Biochemist: The target is a histidine triad (HIT) protein from Enterobacterales: MNNESCVYCHPTDEIVLWQNPLCRAIFIADSPFPGWCRVVWHEHIAELSDLRDDQRNSIMAVVAQVEAQLRQLLTPAKINIASLGTALPHLHWHIIPRYLDDSHFPEPVWSAALRAPTTKTLPENFIELMQERLAITLGA

The starting binder is an antibody Fv: VH: EVQLLESGPGLVKPSQTLSLTCTVSGGFITLFGQFYSWIRQHPGKGLEWIGYIFERSSTKYNPSLKSRVAMSVDTSKNQFSLTLSSVTAADTAVYYCARHSEFDVSRPIWGQGTLVTVSS VL: DIQMTQSPSSLSASVGDRVTIACRASQSIDGYLNWYQQKPGKAPKLLIYAASNLQSGVPSRFSGSGSGTDFTLTISSVRPEDFATYFCQQYLYIPWTFGQGTKVDIK

Predicted starting complex, target first:
């Protein structure tokens, strides 16, 4: 998929938790997995190894910080982190809070559901909390 | 399992707006990781991809139709929709909805299709 | 836009014949190609995905091959239920495009 057709190159209505000139952290509000976030490289780059070492270290620090804040706010059983991209070959990381009662546990989220979605809910001001915490830990 | 069903008027007059809805059954519309697409097939001709909406509002449309098409998702009704404005007889076709996963875009689920005729 | 050209546009076959259908893309689509079967009044049914992978529930007499620009669908021994129209589709580039179809009729 080329730059002109890429939804990450031309986003609409993303909920941005944090960003800098290189990448952004976004929240996926409608996911059946509460707290699902992505870290997206701004430029249309397909693979992690296409980045320079400092760029790669930078995006992974953001990924790790998003994970840390989700753990503190949501206390999940586990966080899953994956970069796939066969449909959308633009570097992005999925950061997925997993709960024992989620629809897929312990299976990957791309497998068949085993049960109904979790009843877990997010704090009322979750987006604002994440924005504030990431601004503090990653810089404004 | 998950099934898609198109609905809308079978007859539309020229210059009007065509509105179609795709209802998901056997599962819930999730906006996460899904491409919700429309494809049409003109009588005696091939298939034409109209566009998709990715997740909530990220849209891509066939350039040949971009100025006339809009798509949306209504999770409360478990539906996604297509509008095509200023229709002519050339818009007569069977309209299909489809769902693709970002994790496996190669294997969509198709609806059964609905014929829309544009005529006076 | 990527032009997808199928050949032949139609063919006649007897039960038991080997049928091959070609699909050519106007530029490389790597292996991002699906094959569909369509019967009158029905939606397209996926047969082969990613150029060569057989979809679940599809008989093994169907196979796909190719990469880059040249692709082939093969039916090793045609059955009565295989008389239909077949479409290739690329999904690497927007707009996603389909071949014009190949009608396979009973001889």
């Amino acid at each position: 998929m080329n730059n002109e057709s890429c939804v990450y190159c031309h986003p609409t209505d993303e909920i941005v938790l944090w960003q800098n000139p290189l990448c952004r952290a976004i929240f996926i509000a409608d996911s059946p997995f509460p707290g699902w976030c992505r870290v997206v490289w701004h430029e249309h780059i397909a693979e992690l190894s296409d980045l320079r070492d400092d760029q790669r270290n930078s995006i992974m620090a953001v990924v790790a910080q998003v994970e840390a804040q989700l753990r503190q706010l949501l206390t999940p059983a586990k966080i899953n982190i994956a970069s796939l991209g066969t449909a959308l070959p633009h570097l992005h990381w999925h950061i997925i809070p997993r709960y024992l009662d989620d629809s897929h546990f312990p299976e990957p989220v791309w497998s068949a559901a085993l049960r109904a979605p979790t009843t877990k809910t997010l704090p009322e001001n979750f987006i604002e909390l994440m924005q504030e915490r990431l601004a503090i830990t990653l810089g404004a | 399992e998950v099934q898609l069903l198109e609905s809308g008027p079978g007859l539309v007059k020229p210059s009007q707006t065509l509105s179609l809805t795709c209802t998901v059954s056997g599962g819930f519309i999730t906006l996460f990781g899904q491409f919700y697409s429309w494809i049409r097939q003109h009588p005696g001709k091939g298939l034409e991809w109209i566009g998709y909406i990715f997740e909530r509002s990220s849209t891509k449309y066939n350039p040949s139709l971009k100025s006339r098409v809009a798509m949306s998702v209504d999770t409360s009704k478990n539906q996604f929709s297509l509008t095509l404005s200023s229709v002519t007889a050339a818009d007569t076709a069977v309209y299909y909805c489809a769902r693709h996963s970002e994790f496996d875009v190669s294997r969509p689920i198709w609806g059964q299709g609905t014929l829309v005729t544009v005529s006076s | 836009d990527i032009q997808m050209t199928q050949s032949p546009s139609s063919l006649s076959a007897s039960v038991g014949d080997r049928v091959t259908i070609a699909c050519r893309a106007s530029q490389s689509i790597d292996g991002y190609l699906n094959w569909y079967q369509q019967k009158p009044g029905k939606a397209p049914k996926l047969l082969i995905y990613a150029a060569s992978n057989l979809q679940s529930g599809v008989p093994s007499r169907f196979s796909g091959s190719g990469s880059g620009t040249d692709f082939t669908l093969t039916i090793s021994s045609v059955r009565p239920e295989d008389f239909a129209t077949y479409f290739c589709q690329q999904y690497l580039y927007i707009p996603w495009t389909f071949g014009q179809g190949t009608k396979v009729d009973i001889k």

Where does it sit?

Structural biologist: It covers the target's N-terminal loop around Ser5 and Val7, a patch around Trp36 and Arg38, and the stretch from Leu84 to His94. All structures and effects here are computed predictions, with no lab measurement behind them. Numbering is sequential along each chain. Binder residues carry VH or VL, and the others are the target's.

Biochemist: The first step pairs VH F32Y with VH S58Q. VH Phe32 rests on Ser31 and Trp36, and VH Ser58 on Val7. Would the complex be more or less stable?

Structural biologist: About equally stable, by prediction. The tyrosine also reaches Pro32 and Phe33, while the glutamine stays on Val7. The extra contact brings no clear gain, so the starting design stays.

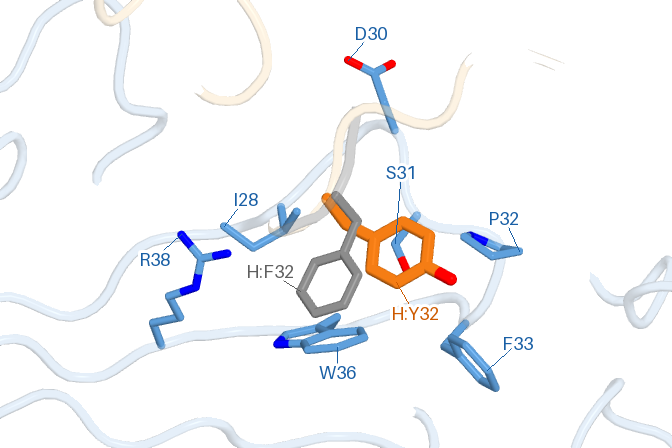
VH F32Y near Ser31, Pro32, Phe33 and Trp36, with the old side chain gray, the new one orange and target residues blue. Each close-up shows one of several predicted models, with close polar atoms joined by dashes; the discussion ignores those that don't recur across predictions.

Biochemist: VH Ser58 touches Val7, and VL Ile94 touches Ser5. What do VH S58Q and VL I94H do to binding?

Structural biologist: They weaken predicted binding, and the model cannot place the antibody reliably. The glutamine was tolerated in the previous pair, so I suspect the more polar histidine fits poorly against Ser5.

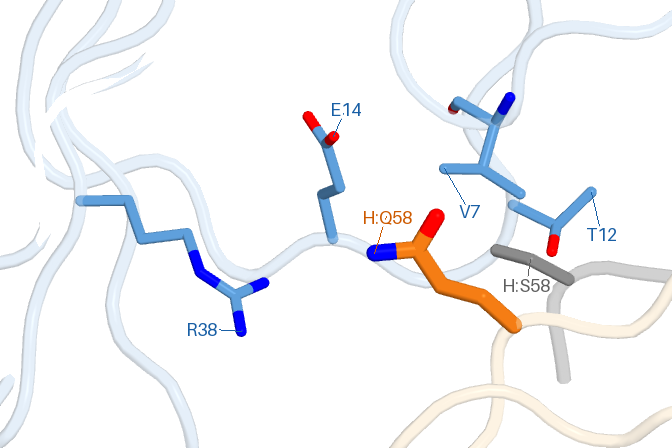
VH S58Q near Val7, Thr12 and Glu14.

Biochemist: VH Ser57 hydrogen-bonds to Asp13, and VH Val105 lies against Ala87. How would VH S57G with VH V105A change the interaction?

Structural biologist: They would be expected to weaken it. The docking becomes uncertain. Losing a hydroxyl and trimming a hydrophobic contact could each contribute.

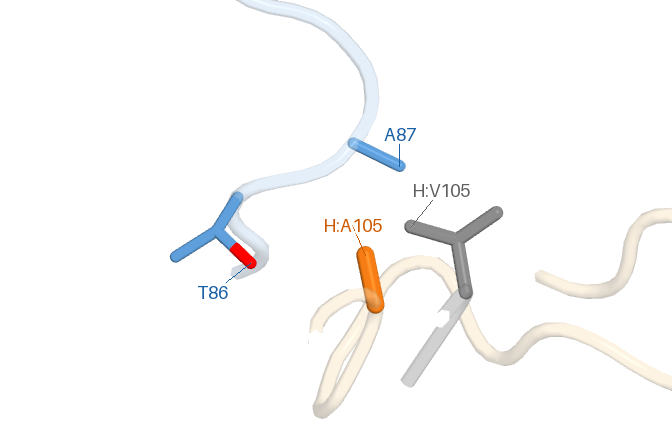
VH V105A near Thr86 and Ala87.

Biochemist: Take VH F32Y, where the ring meets Ser31 and Trp36, with VH V105I, beside Ala87. Stronger or weaker binder?

Structural biologist: Stronger in the model, making this the best design so far. The tyrosine adds Pro32 and Phe33, the isoleucine keeps Ala87, and VH Ser57 gains a hydrogen bond to Thr12. Slightly fuller packing may help, though neither change is tested alone.

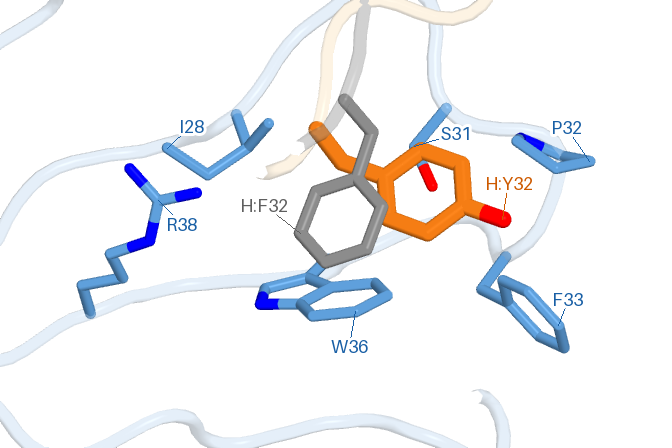
VH F32Y near Ser31, Pro32, Phe33 and Trp36.

Biochemist: VH Tyr32 now covers that patch, while VH Glu102 touches Ala87 and Leu88 and hydrogen-bonds to His92. With VH Y32M and VH E102I, is the complex more or less stable?

Structural biologist: Much less stable, the prediction says, with no dependable binding arrangement. Methionine lacks the flat ring, and isoleucine's side chain cannot bond to histidine. Either loss could matter.

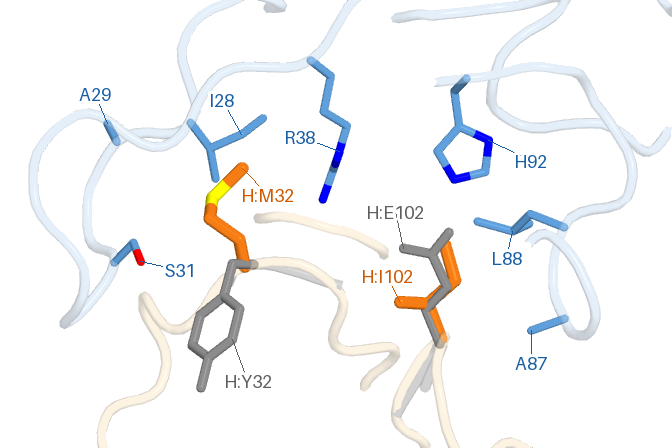
VH E102I and VH Y32M, with the variant laid onto the earlier design's pose, near Ser31, Arg38, Leu88 and His92.

Biochemist: What do VH S58Q and VH R107D do to binding? VH Ser58 still touches Val7, and VH Arg107 has no lasting target contact.

Structural biologist: They strengthen predicted binding, and both carry forward. The antibody shifts, and the glutamine hydrogen-bonds to Thr12, including its backbone, as VH Ser57 lets go of it. VH Trp49 and VH Tyr52 now engage Ser5. The aspartate makes no steady contact, but since the glutamine brought no gain in earlier pairings, the charge reversal may help indirectly.

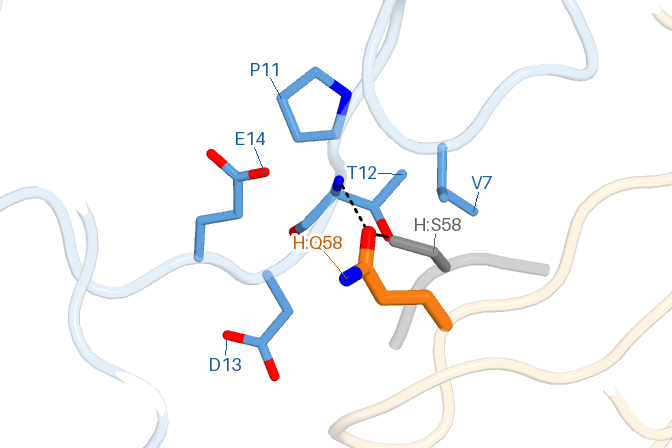
VH S58Q near Val7, Thr12 and Asp13.

Biochemist: In this new pose, VH Arg56 forms salt bridges with Asp13 and Asp30. VH Glu102 hydrogen-bonds to Gly85, Thr86, His92 and His94. How would VH R56M with VH E102T change the interaction?

Structural biologist: They would weaken it greatly in the model, which finds no convincing placement. Methionine cannot pair with the aspartates, and threonine is probably too short to reach the histidines.

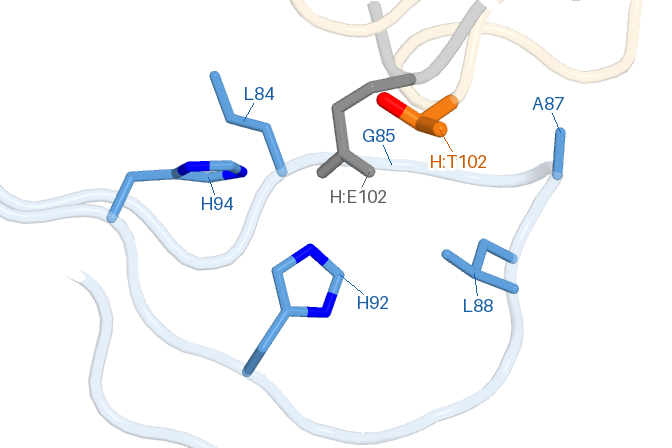
VH E102T near Gly85, His92 and His94.

Biochemist: VH Lys60 lies along Ser5, Val7 and His10, bonding to the His10 backbone. VL Tyr32 touches Ala46 and Pro89 and hydrogen-bonds to Glu47. Would VH K60G with VL Y32K make a stronger or weaker binder?

Structural biologist: Weaker, as predicted. Glycine only grazes Ser5 and Val7, and VH Arg56 loses its salt bridge to Asp13. The new lysine keeps Pro89 and forms a salt bridge with Glu47, but that apparently cannot offset the losses.

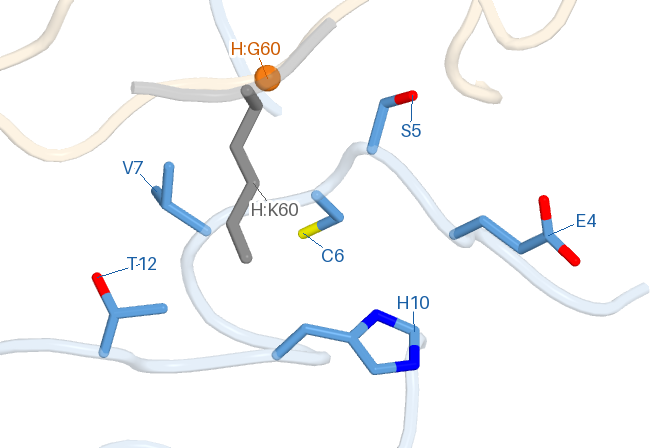
VH K60G near Ser5, Val7 and His10.

Biochemist: VH Tyr52 rests on Val7 and bonds to the backbone of Ser5 and Val7, while VH Glu102 holds the two histidines. Would VH Y52I with VH E102D make the complex more or less stable?

Structural biologist: Far less stable, computationally. The isoleucine loses steady contact with the target. The aspartate keeps the hydrogen bonds to Gly85, Thr86 and both histidines, though it no longer packs against His94. That makes the missing tyrosine my main suspect, without clearing the shorter acid.

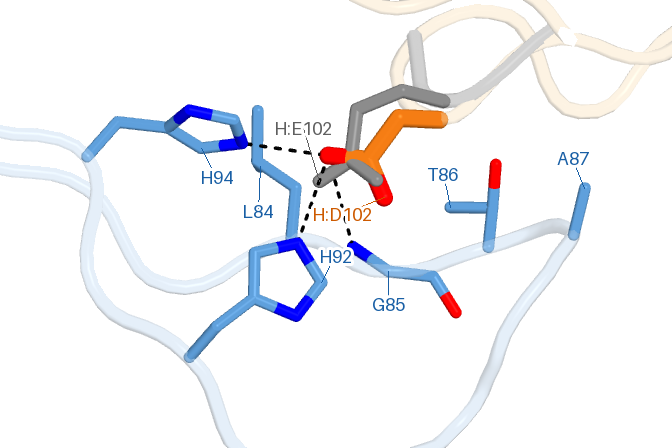
VH E102D near Gly85, Thr86, His92 and His94.

Biochemist: VH Ile105 now leans on Thr86, and VL Tyr32 on Ala46, Glu47 and Pro89. What do VH I105V and VL Y32A do to binding?

Structural biologist: Predicted binding falls sharply, and the pose becomes unreliable. Valine drops just one methyl group, whereas alanine removes a ring and its hydroxyl, so the VL change probably costs more.

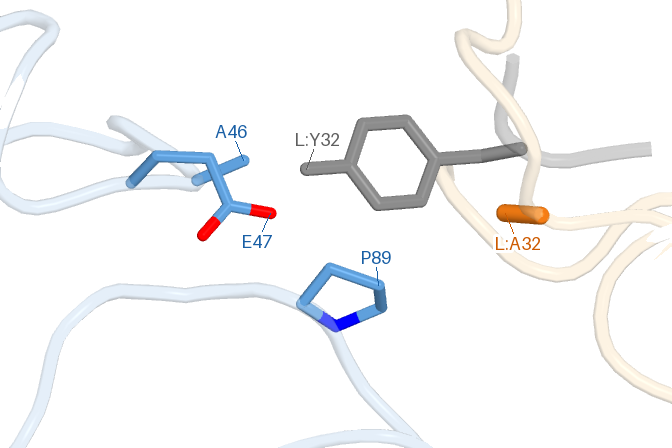
VL Y32A near Ala46, Glu47 and Pro89.

Biochemist: VH Arg56 pairs with Asp13 and Asp30, and VL Ile94 nestles against Ser5, Cys6 and Leu88. How would VH R56L with VL I94N change the interaction?

Structural biologist: I would expect a large weakening. Leucine finds no lasting partner on that acidic patch. Asparagine gains a bond to the Ser5 backbone but gives up Cys6 and Leu88. Each site seems to get the wrong polarity.

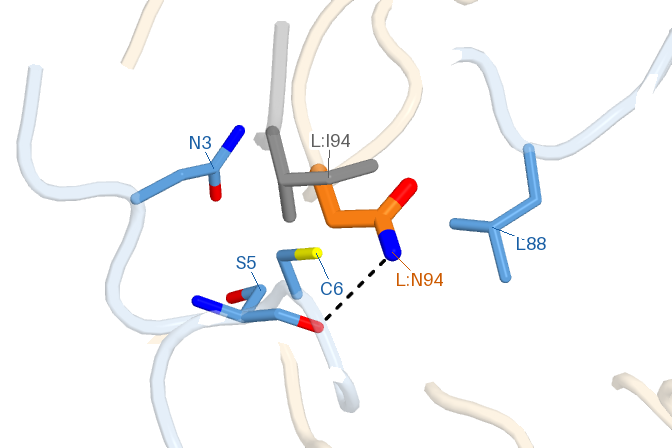
VL I94N near Asn3, Ser5, Cys6 and Leu88.

Biochemist: VL Tyr32 spans Ala46, Glu47 and Pro89, and the VL Leu92 backbone bonds to His44. With VL Y32N and VL L92S, stronger or weaker?

Structural biologist: Much weaker in the prediction, with no trustworthy docking. Serine could in principle keep a backbone bond, so the lost ring is again a plausible cause, although leucine's bulk may also matter.

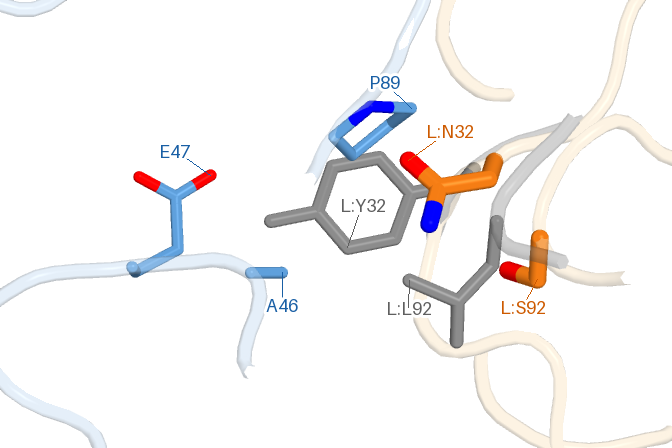
VL Y32N and VL L92S, with the variant laid onto the earlier design's pose, near Ala46, Glu47 and Pro89.

Biochemist: VL Tyr91 sits against Pro89, next to VL Leu92 with its bond to His44. Would VL Y91F with VL L92Y leave the complex more or less stable?

Structural biologist: The modelled complex is far less stable. The antibody moves, leaving the phenylalanine just brushing Met1 and the new tyrosine against Met1 and Asn2. Their contacts with Pro89 and His44 disappear. Perhaps the larger residue cannot fit the earlier arrangement.

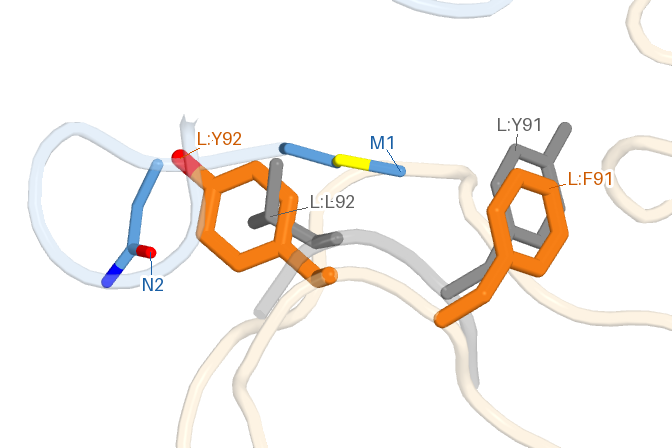
VL L92Y and VL Y91F, with the old binder laid onto the new pose, near Met1 and Asn2.

Biochemist: VH Gly33 only skims Arg38, while VH Glu55 forms a salt bridge with it. What do VH G33N and VH E55F do to binding?

Structural biologist: They strengthen it in the model, giving a new best design so far. The phenylalanine settles against Val7, Tyr8, Ile26 and Ile28, and the VH Tyr32 backbone now bonds to Arg38. Covering that hydrophobic patch probably outweighs the lost salt bridges, including the one from VH Arg56 to Asp30. The asparagine makes no steady contact, though it could influence its loop's shape.

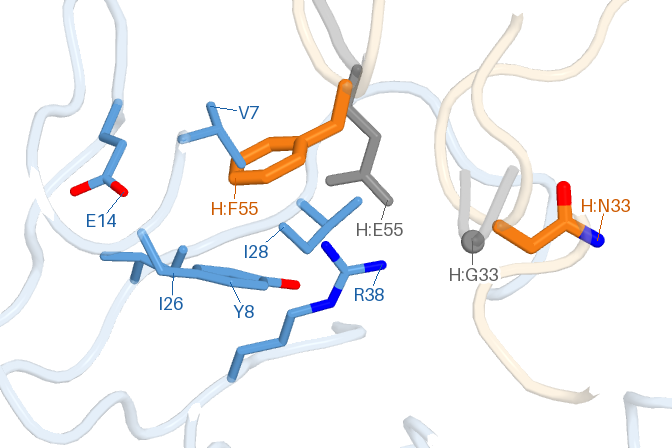
VH E55F and VH G33N near Val7, Tyr8, Ile26, Ile28 and Arg38.

Biochemist: VH Phe103 fits among Trp36, Leu84, His94 and Trp110, and VL Tyr32 still meets Ala46, Glu47 and Pro89. How would VH F103L with VL Y32S change the interaction?

Structural biologist: They would weaken the predicted interaction severely, leaving its geometry uncertain. Two rings go at once. Leucine may underfill the aromatic pocket, and serine probably cannot span the tyrosine's contacts.

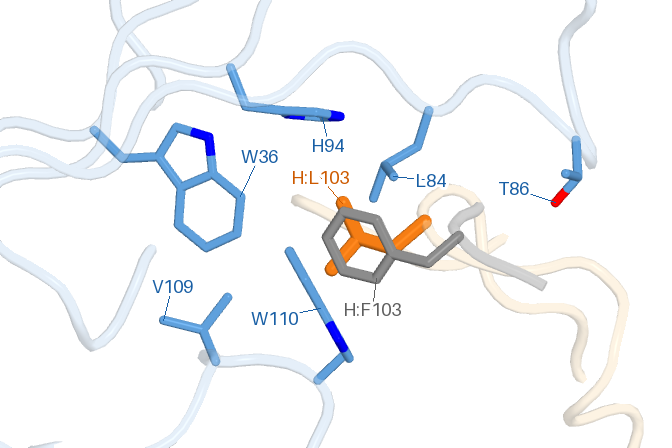
VH F103L near Trp36, Leu84, His94 and Trp110.

Biochemist: Which design comes out best overall?

Structural biologist: The one carrying VH F32Y, G33N, E55F, S58Q, V105I and R107D, with VL unchanged. Its interface is confidently modelled, and its predicted binding is far better than at the start: VH: EVQLLESGPGLVKPSQTLSLTCTVSGGFITLYNQFYSWIRQHPGKGLEWIGYIFFRSQTKYNPSLKSRVAMSVDTSKNQFSLTLSSVTAADTAVYYCARHSEFDISDPIWGQGTLVTVSS VL: DIQMTQSPSSLSASVGDRVTIACRASQSIDGYLNWYQQKPGKAPKLLIYAASNLQSGVPSRFSGSGSGTDFTLTISSVRPEDFATYFCQQYLYIPWTFGQGTKVDIK

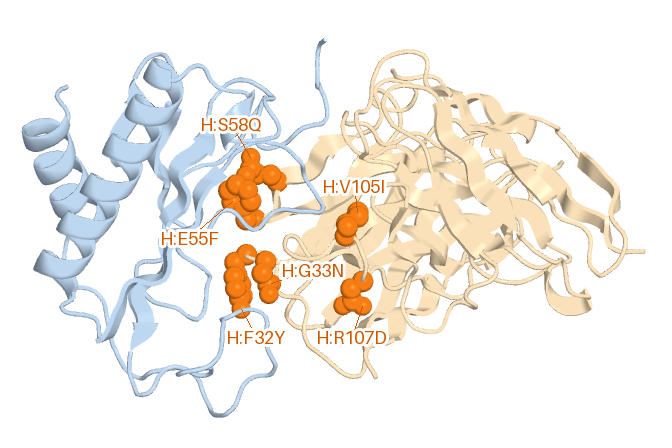
The whole final complex, with the target pale blue, the binder pale orange and side chains that differ from the start as orange spheres.

Biochemist: So what does this target want from a binder?

Structural biologist: Every change came in a pair, so individual preferences are inferences. The predictions favor aromatic rings at VH 55 against Val7, Tyr8, Ile26 and Ile28, and at VH 103 between Trp36 and Trp110. They favor tyrosines at VH 32 by Pro32, VH 52 along the N-terminal loop, and VL 32 by Glu47 and Pro89. Isoleucines suit VH 105 against Thr86 and Ala87, and VL 94 against Cys6 and Leu88.

Among polar contacts, they favor VH Glu102 at His92 and His94, VH Arg56 at Asp13, and VH Gln58 and VH Lys60 reaching the backbone from His10 to Asp13. They disfavor replacing those rings with nonaromatic side chains, removing the charges at VH 56 or VH 102, making VL 94 polar, and remodelling VL 91 and VL 92 together. A salt bridge alone does not make a residue worth keeping when a hydrophobic patch lies within reach.